Ranking nanobody mutants against a BrnT family toxin

The target is a bacterial BrnT family toxin: MATWDEAKRRRNIKDHGLDFAGCEAIWDNFTITREDIRHAYGEKRLVTFGILEGDAVVMVHTERRAGPHIISLRKAEKHEARYYFKVAKDYFK

The starting binder is a nanobody, numbered sequentially along its chain: QLQLVESGGGLVQAGGSMRLSCAASRNIRPYVMGWHRQAPGKQRELVAKIWVEVFIYADSVKGRFTISRDNTKNTVYLQMNSLKVEDTAVYYCAAFQISTKSYYWGQGTQVTVSS

Here is the predicted structure of the unmutated complex.
């Protein structure tokens, strides 16, 4: 079950127009998950590329015992979407 | 349960064209939709599949066949051009559900290409 900080959820809606509520649907489709080594904090951060409501999205989250803890969610930029669909094409071959 | 119904098959002369349709009983967006075919005495083989913006074709049909979809009608199409006798087969619509790794199949439609 996904969790999040409610203040971050509200900020994400304001900044990106996307709600953390319902984001678990990303795992109903093809996903690519990578470790985010750009941040040297205590909790390991993961970046997941996936599809929500027909759009390529990028989710930053941490892994917790109860499930993913969501930090941010935004639409993929053009180069990120190209990367995602290229990898997906190779996977579905 | 997702149900798939193929239509559009029949008899066509070599060099001709034909369009197959696959009507789904629900939203097709979460599925990898595809066409497979099985010729007499052969194993079922992939023809084409579509997922979001990803299109994949068997080498034997590239440039001749085009898969497309209409999400508002929950329908997938296979446009077959420059048909050859070796394209003769039963064509099956398939939906692959990524989350469960489950396949759903239609009953198939016969395509016969005569020379």
């Amino acid at each position: 079950m996904a969790t999040w900080d409610e203040a971050k959820r509200r900020r994400n809606i304001k900044d990106h127009g996307l709600d953390f509520a319902g984001c678990e649907a990303i795992w109903d489709n093809f996903t690519i998950t990578r470790e985010d080594i750009r941040h040297a904090y205590g909790e390991k951060r993961l970046v997941t590329f996936g599809i929500l409501e027909g759009d390529a999205v990028v989710m930053v989250h941490t892994e917790r015992r109860a499930g993913p803890h969501i930090i941010s969610l935004r639409k993929a930029e053009k180069h990120e979407a190209r990367y995602y669909f290229k990898v997906a094409k190779d996977y579905f071959k | 349960q997702l149900q798939l119904v193929e239509s559009g098959g029949g008899l066509v002369q070599a060099g001709g064209s034909m369009r197959l349709s696959c009507a789904a009983s629900r939203n097709i967006r979460p599925y990898v939709m595809g066409w497979h075919r099985q010729a007499p005495g052969k194993q079922r083989e992939l023809v084409a599949k579509i997922w979001v913006e990803v299109f994949i074709y068997a080498d034997s049909v590239k440039g001749r066949f085009t898969i497309s979809r209409d999400n508002t009608k929950n329908t997938v199409y296979l446009q077959m051009n420059s048909l050859k006798v070796e394209d003769t087969a039963v064509y099956y619509c398939a939906a692959f559900q990524i989350s469960t790794k489950s396949y759903y199949w239609g009953q198939g439609t016969q395509v016969t290409v005569s020379s």

All structures and effects here are computed rather than measured, with each effect drawn from a comparison of predicted interfaces.

Problem: What happens when V54E puts a negative charge into the binder's CDR2 loop?

Solution: The mutant ranks worse than the starting design, our baseline. V54 rests against F85 and K89 on a target helix, whereas with glutamate the binder cannot be placed reliably. A nearby lysine might seem to invite an acid, but the valine probably uses the nonpolar stem of that side chain, along with the phenylalanine ring.

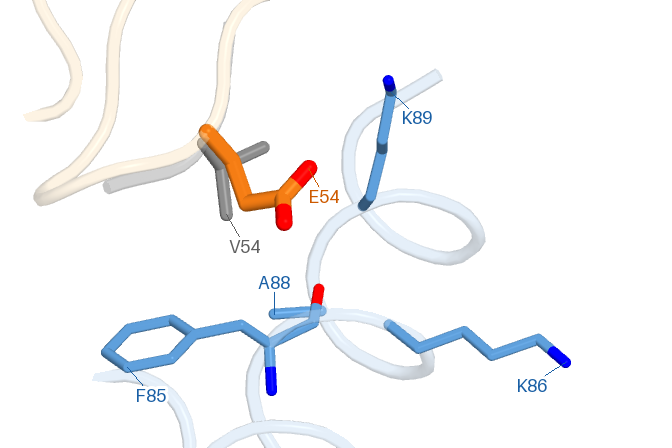
V54E laid onto the baseline's pose, with the old side chain in gray, the new one in orange and target F85, K86, A88 and K89 in blue. Throughout, dashed lines are the polar contacts of just the one model drawn; some don't hold up in repeat predictions, and the text doesn't count them.

Problem: How does a small, uncharged side chain fare at the same position, in V54S?

Solution: It is predicted to bind worse. Valine's contacts with target F85 and K89 give way to an uncertain binding mode. Serine is polar and offers less carbon surface, so it likely covers this stretch of helix poorly.

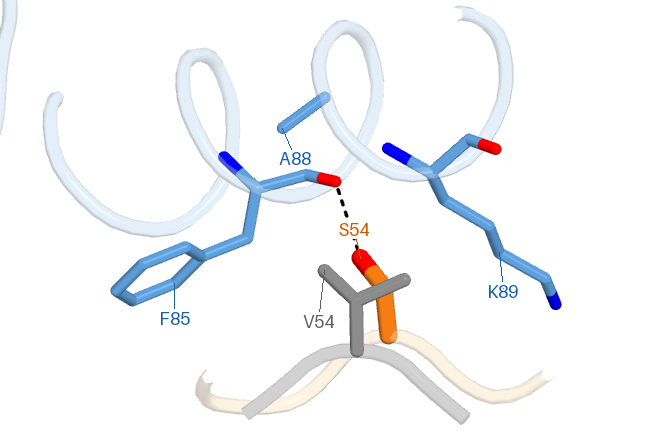
V54S beside target F85, A88 and K89.

Problem: What does W51F, a change to a smaller aromatic ring in CDR2, do?

Solution: The ranking stays about the same, and the baseline keeps W51. Tryptophan hydrogen bonds to target N29 and lies against N29, F30, I51, Y84, F85, A88 and F92. Phenylalanine retains only the packing with N29, Y84 and F92, and binder I56 loses touch with target K89. The contacts do not explain why these losses cost so little.

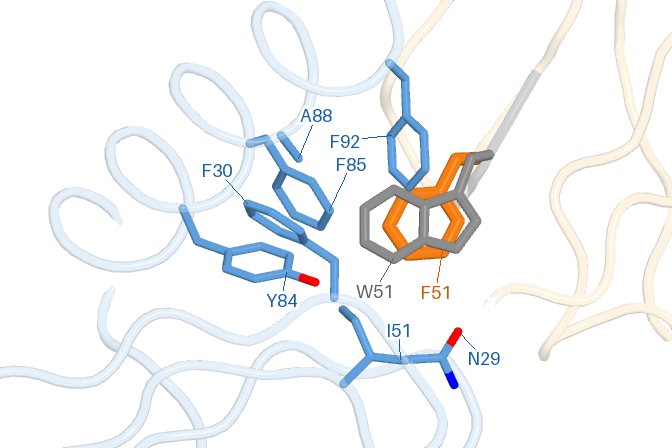
W51F among target N29, F30, I51, Y84, F85, A88 and F92.

Problem: Over in CDR3, what is the effect of S99H?

Solution: The predicted effect is negative. S99 only grazes target D28, and with histidine there is no dependable model of the complex. A rigid, mostly neutral ring may add bulk here while offering little to the aspartate's charge.

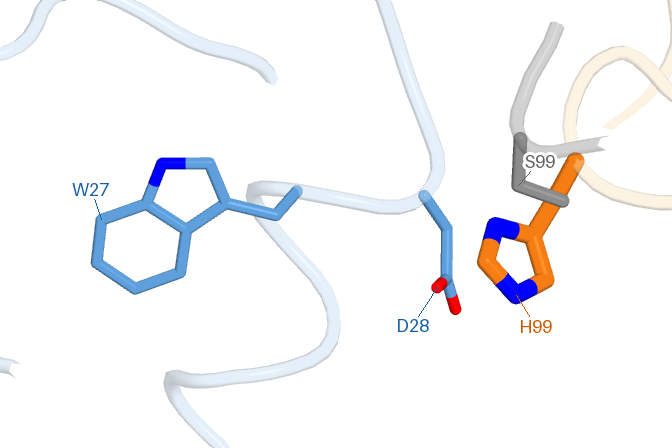
S99H next to target W27 and D28.

Problem: What if W51L replaces the CDR2 tryptophan with an aliphatic side chain?

Solution: This mutant ranks lower. Where tryptophan spans the target from N29 to F92, leucine leaves the binder without a convincing position. Since phenylalanine is tolerated, the site seems to favor a flat aromatic ring over hydrophobicity alone.

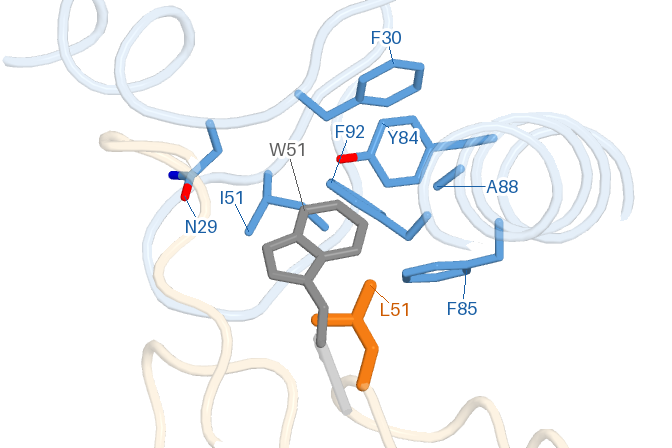
W51L surrounded by target N29, F30, I51, Y84, F85, A88 and F92.

Problem: How does V54L, which keeps this CDR2 position nonpolar but lengthens it, compare?

Solution: Predicted affinity falls. Valine fits against target F85 and K89, while the leucine complex is too uncertain to read. With glutamate and serine also ranking lower, the likely preference is for valine's compact shape, branched close to the backbone.

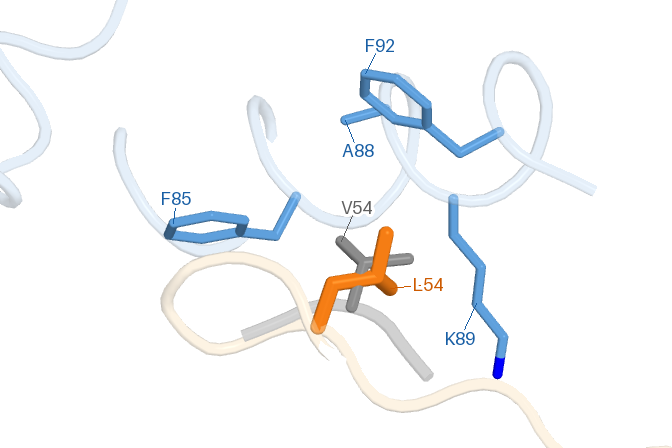
V54L near target F85, A88, K89 and F92.

Problem: What follows when E53G removes a CDR2 side chain altogether?

Solution: The mutant ranks worse. E53 leans on target F85, and the glycine version has no trustworthy placement. Glycine has no side chain to lay on that ring, and its flexibility may also loosen the loop carrying binder W51 and V54.

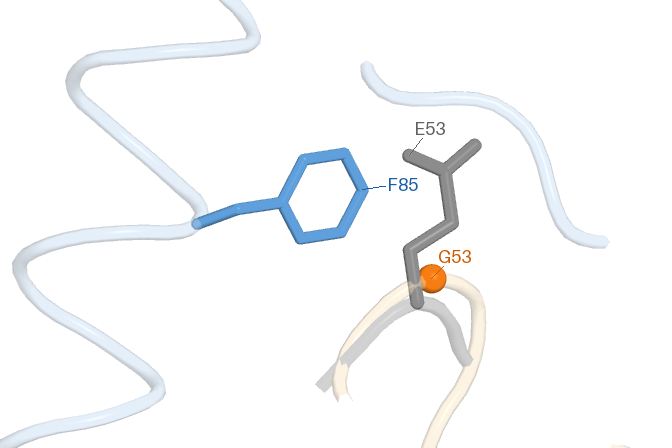
E53G beside target F85.

Problem: Does it matter if F55Q swaps a CDR2 ring for a polar amide?

Solution: It does, and the predicted effect is negative. F55 makes only glancing contact with target K89, yet the glutamine mutant cannot be positioned with confidence. That faint contact does not account for the result.

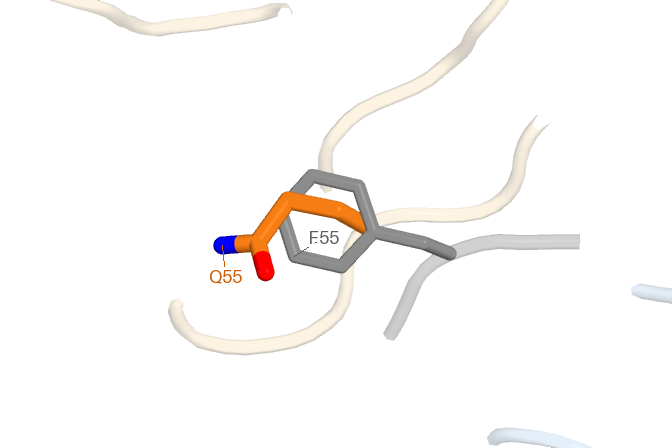
F55Q, with no target residue close enough to be drawn.

Problem: And what about F55T, with a short, branched side chain?

Solution: It too is predicted to bind worse. There is little contact with target K89 to lose, but the binding mode again becomes unclear. One reading of both mutants is that F55 supports the shape of CDR2 from within the nanobody.

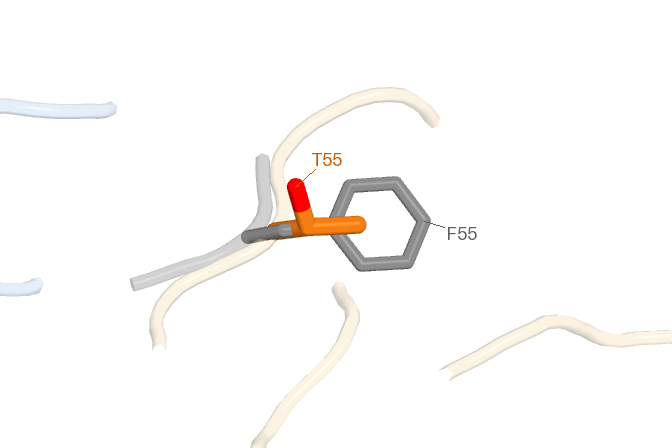
F55T, with no target residue near enough to appear.

Problem: How does a hydrophobic residue do in CDR3, with S99I?

Solution: The mutant ranks lower than the baseline. Serine sits at the fringe of target D28, and isoleucine yields no reliable complex. A greasy side chain is plausibly a poor neighbor for a carboxylate, which prefers water or a polar partner.

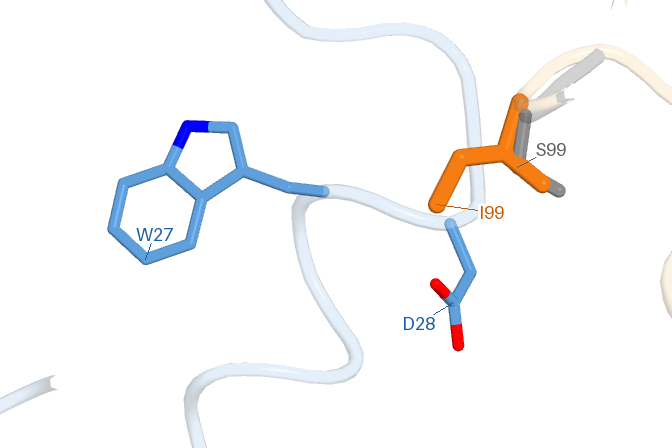
S99I laid onto the baseline's pose, with target W27 and D28.

Problem: What does a positive charge at that position, S99K, do?

Solution: Predicted affinity rises, and S99K joins the baseline. Where serine hardly reaches target D28, lysine packs against it and forms a salt bridge. Its long, flexible chain and charged tip probably supply a match for the aspartate that histidine and isoleucine do not.

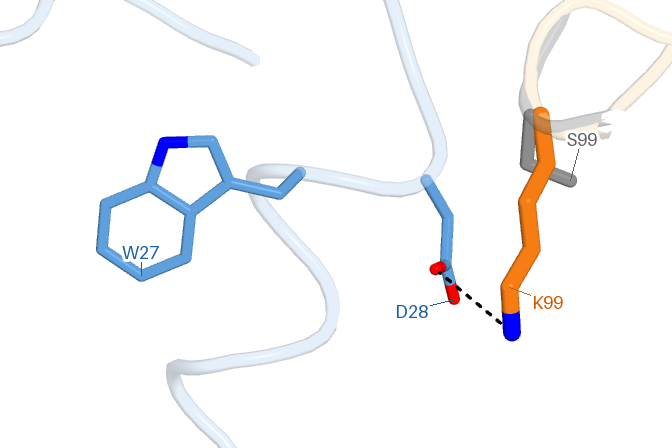
S99K alongside target W27 and D28.

Problem: With K99 in place, what is the effect of P30N in CDR1?

Solution: This mutant ranks better, making the baseline P30N/S99K. Proline only brushes target N29, whereas asparagine hydrogen bonds to it. An amide can both donate and accept hydrogen bonds, which suits this polar target loop. Binder V52 also picks up contact with target I51 relative to the previous baseline, so a small shift in fit may contribute.

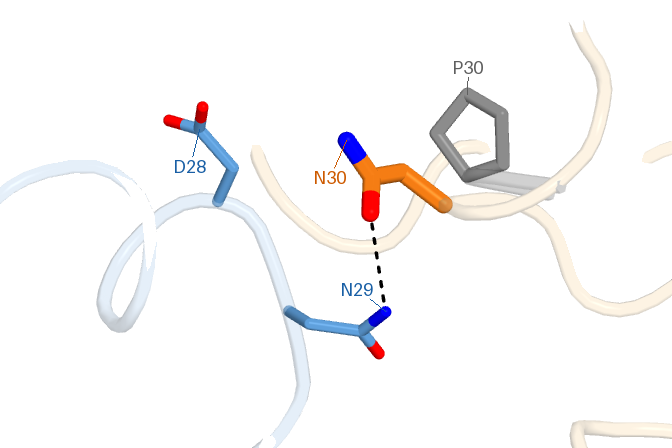
P30N next to target D28 and N29.

Problem: What happens when E53Q removes a CDR2 charge while keeping the side chain's size?

Solution: It is predicted to bind better, and the baseline becomes P30N/E53Q/S99K. Glutamine lies against target F85 as glutamate does, and binder K49 gains contact with target K93. Taken with E53G, this suggests that the position benefits from a side chain that reaches the ring, and that a neutral one sits there more comfortably.

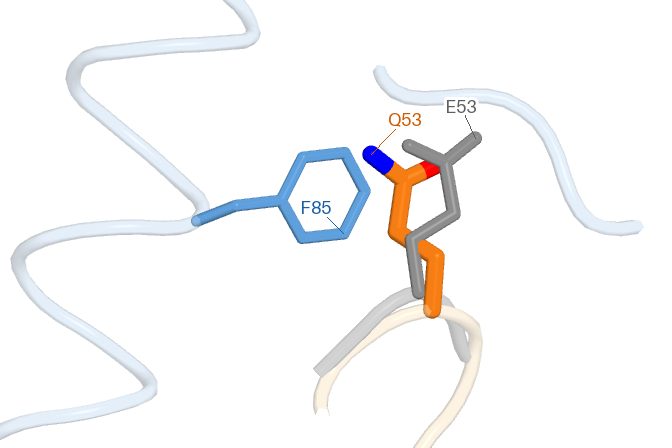
E53Q beside target F85.

Problem: How does the interface respond to a much larger CDR1 residue, V32W?

Solution: The mutant ranks far worse. Both side chains touch target F92, but the surroundings shift. Binder W51 loses its hydrogen bond to target N29, and binder N30 and K49 lose their packing with target D28 and K93, respectively. A new backbone hydrogen bond from binder F55 to target K89 does not compensate. The large ring probably pushes the binder out of register.

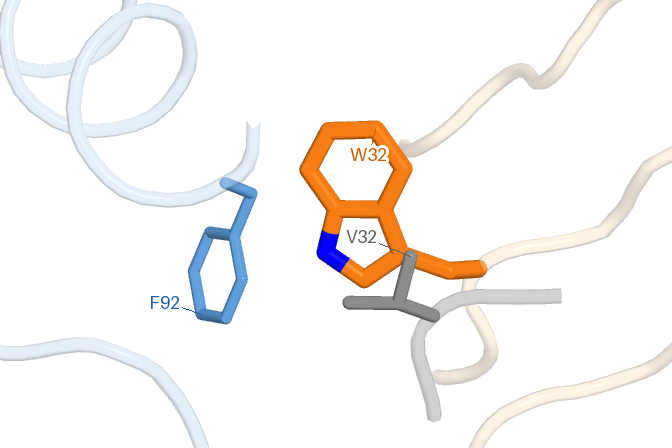
V32W against target F92.

Problem: What if K99N trades the CDR3 lysine for a neutral amide?

Solution: Predicted affinity falls. Asparagine still touches target D28, but the salt bridge is gone, and binder N30 no longer packs against that aspartate. Polarity alone appears to be no substitute for a positive charge.

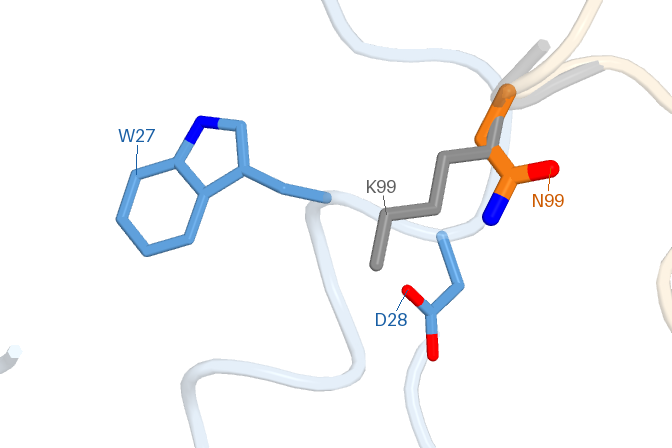
K99N near target W27 and D28.

Problem: What does I98T, a smaller and more polar residue in CDR3, do?

Solution: The predicted effect is strongly negative. Isoleucine contacts target N29 and F92. Threonine keeps F92 and hydrogen bonds to the backbone of target D28, but gives up N29. Binder F96 gains contact with target F92, while binder N30 and K49 lose their packing with target D28 and K93. Nonpolar bulk here seems to be worth much more than the added hydrogen bond.

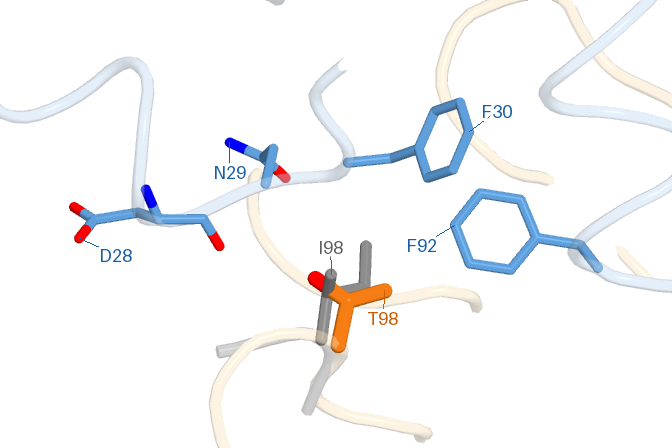
I98T among target D28, N29, F30 and F92.

Problem: How does K99A, which trims the lysine to a methyl group, compare?

Solution: It ranks lower, so K99 stays. Alanine remains in contact with target D28 but cannot form the salt bridge. As no contact is lost elsewhere, this strengthens the inference that the charge pair is lysine's main contribution.

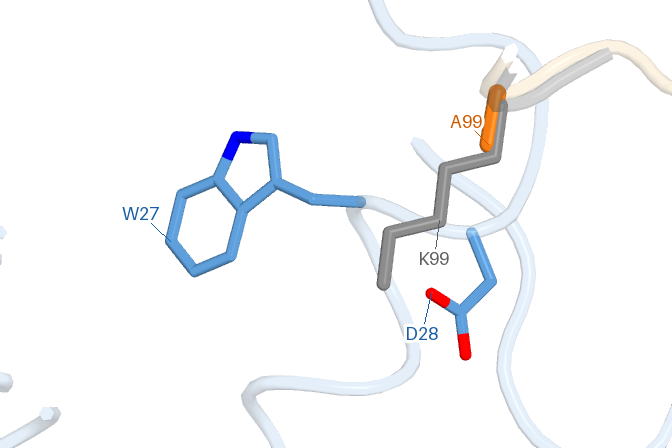
K99A beside target W27 and D28.

Problem: What is the effect of K49Y, which puts an aromatic ring at the start of CDR2?

Solution: The mutant is predicted to bind far worse. K49 hydrogen bonds to the backbone of target F92 and rests against K93, at the very end of the target chain. With tyrosine, no credible arrangement of the complex emerges. Its stiff ring probably cannot follow the slender lysine's path to that backbone.

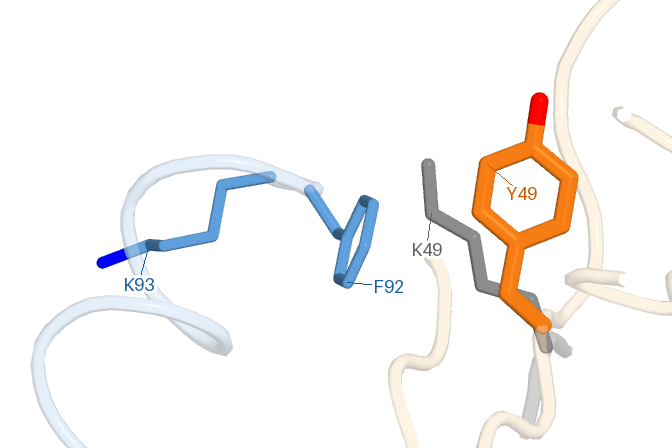
K49Y next to target F92 and K93.

The best design overall is P30N/E53Q/S99K, which ranks far better than the start and has a confidently predicted interface: QLQLVESGGGLVQAGGSMRLSCAASRNIRNYVMGWHRQAPGKQRELVAKIWVQVFIYADSVKGRFTISRDNTKNTVYLQMNSLKVEDTAVYYCAAFQIKTKSYYWGQGTQVTVSS

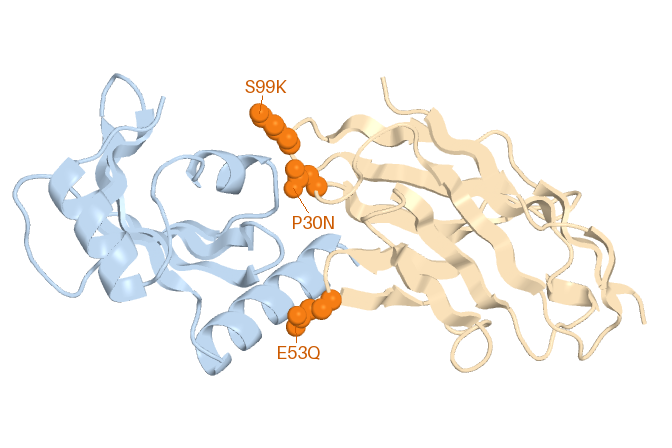
The whole final complex, with the target in pale blue, the binder in pale orange and the P30N/E53Q/S99K side chains as orange spheres.

The predictions favor a binder that covers the target's aromatic helical face, around Y84, F85 and F92, with closely fitted side chains. CDR2 carries much of this interface, with tryptophan or phenylalanine at binder position 51, a neutral glutamine at 53 and a compact valine at 54, supported by V52 and I56. Binder V32 and I98 close around target F92, while binder K49 holds its backbone. Binder F55 is worth keeping despite its slight contact.

At the polar edge of the site, the predictions favor specific partners: an asparagine at binder position 30 to hydrogen bond with target N29, and a lysine at 99 to pair with target D28. On the binder, they argue against large rings at 32 and 49, leucine at 51, glycine at 53, longer or polar residues at 54, polar replacements at 55 and 98, and giving up the positive charge at 99.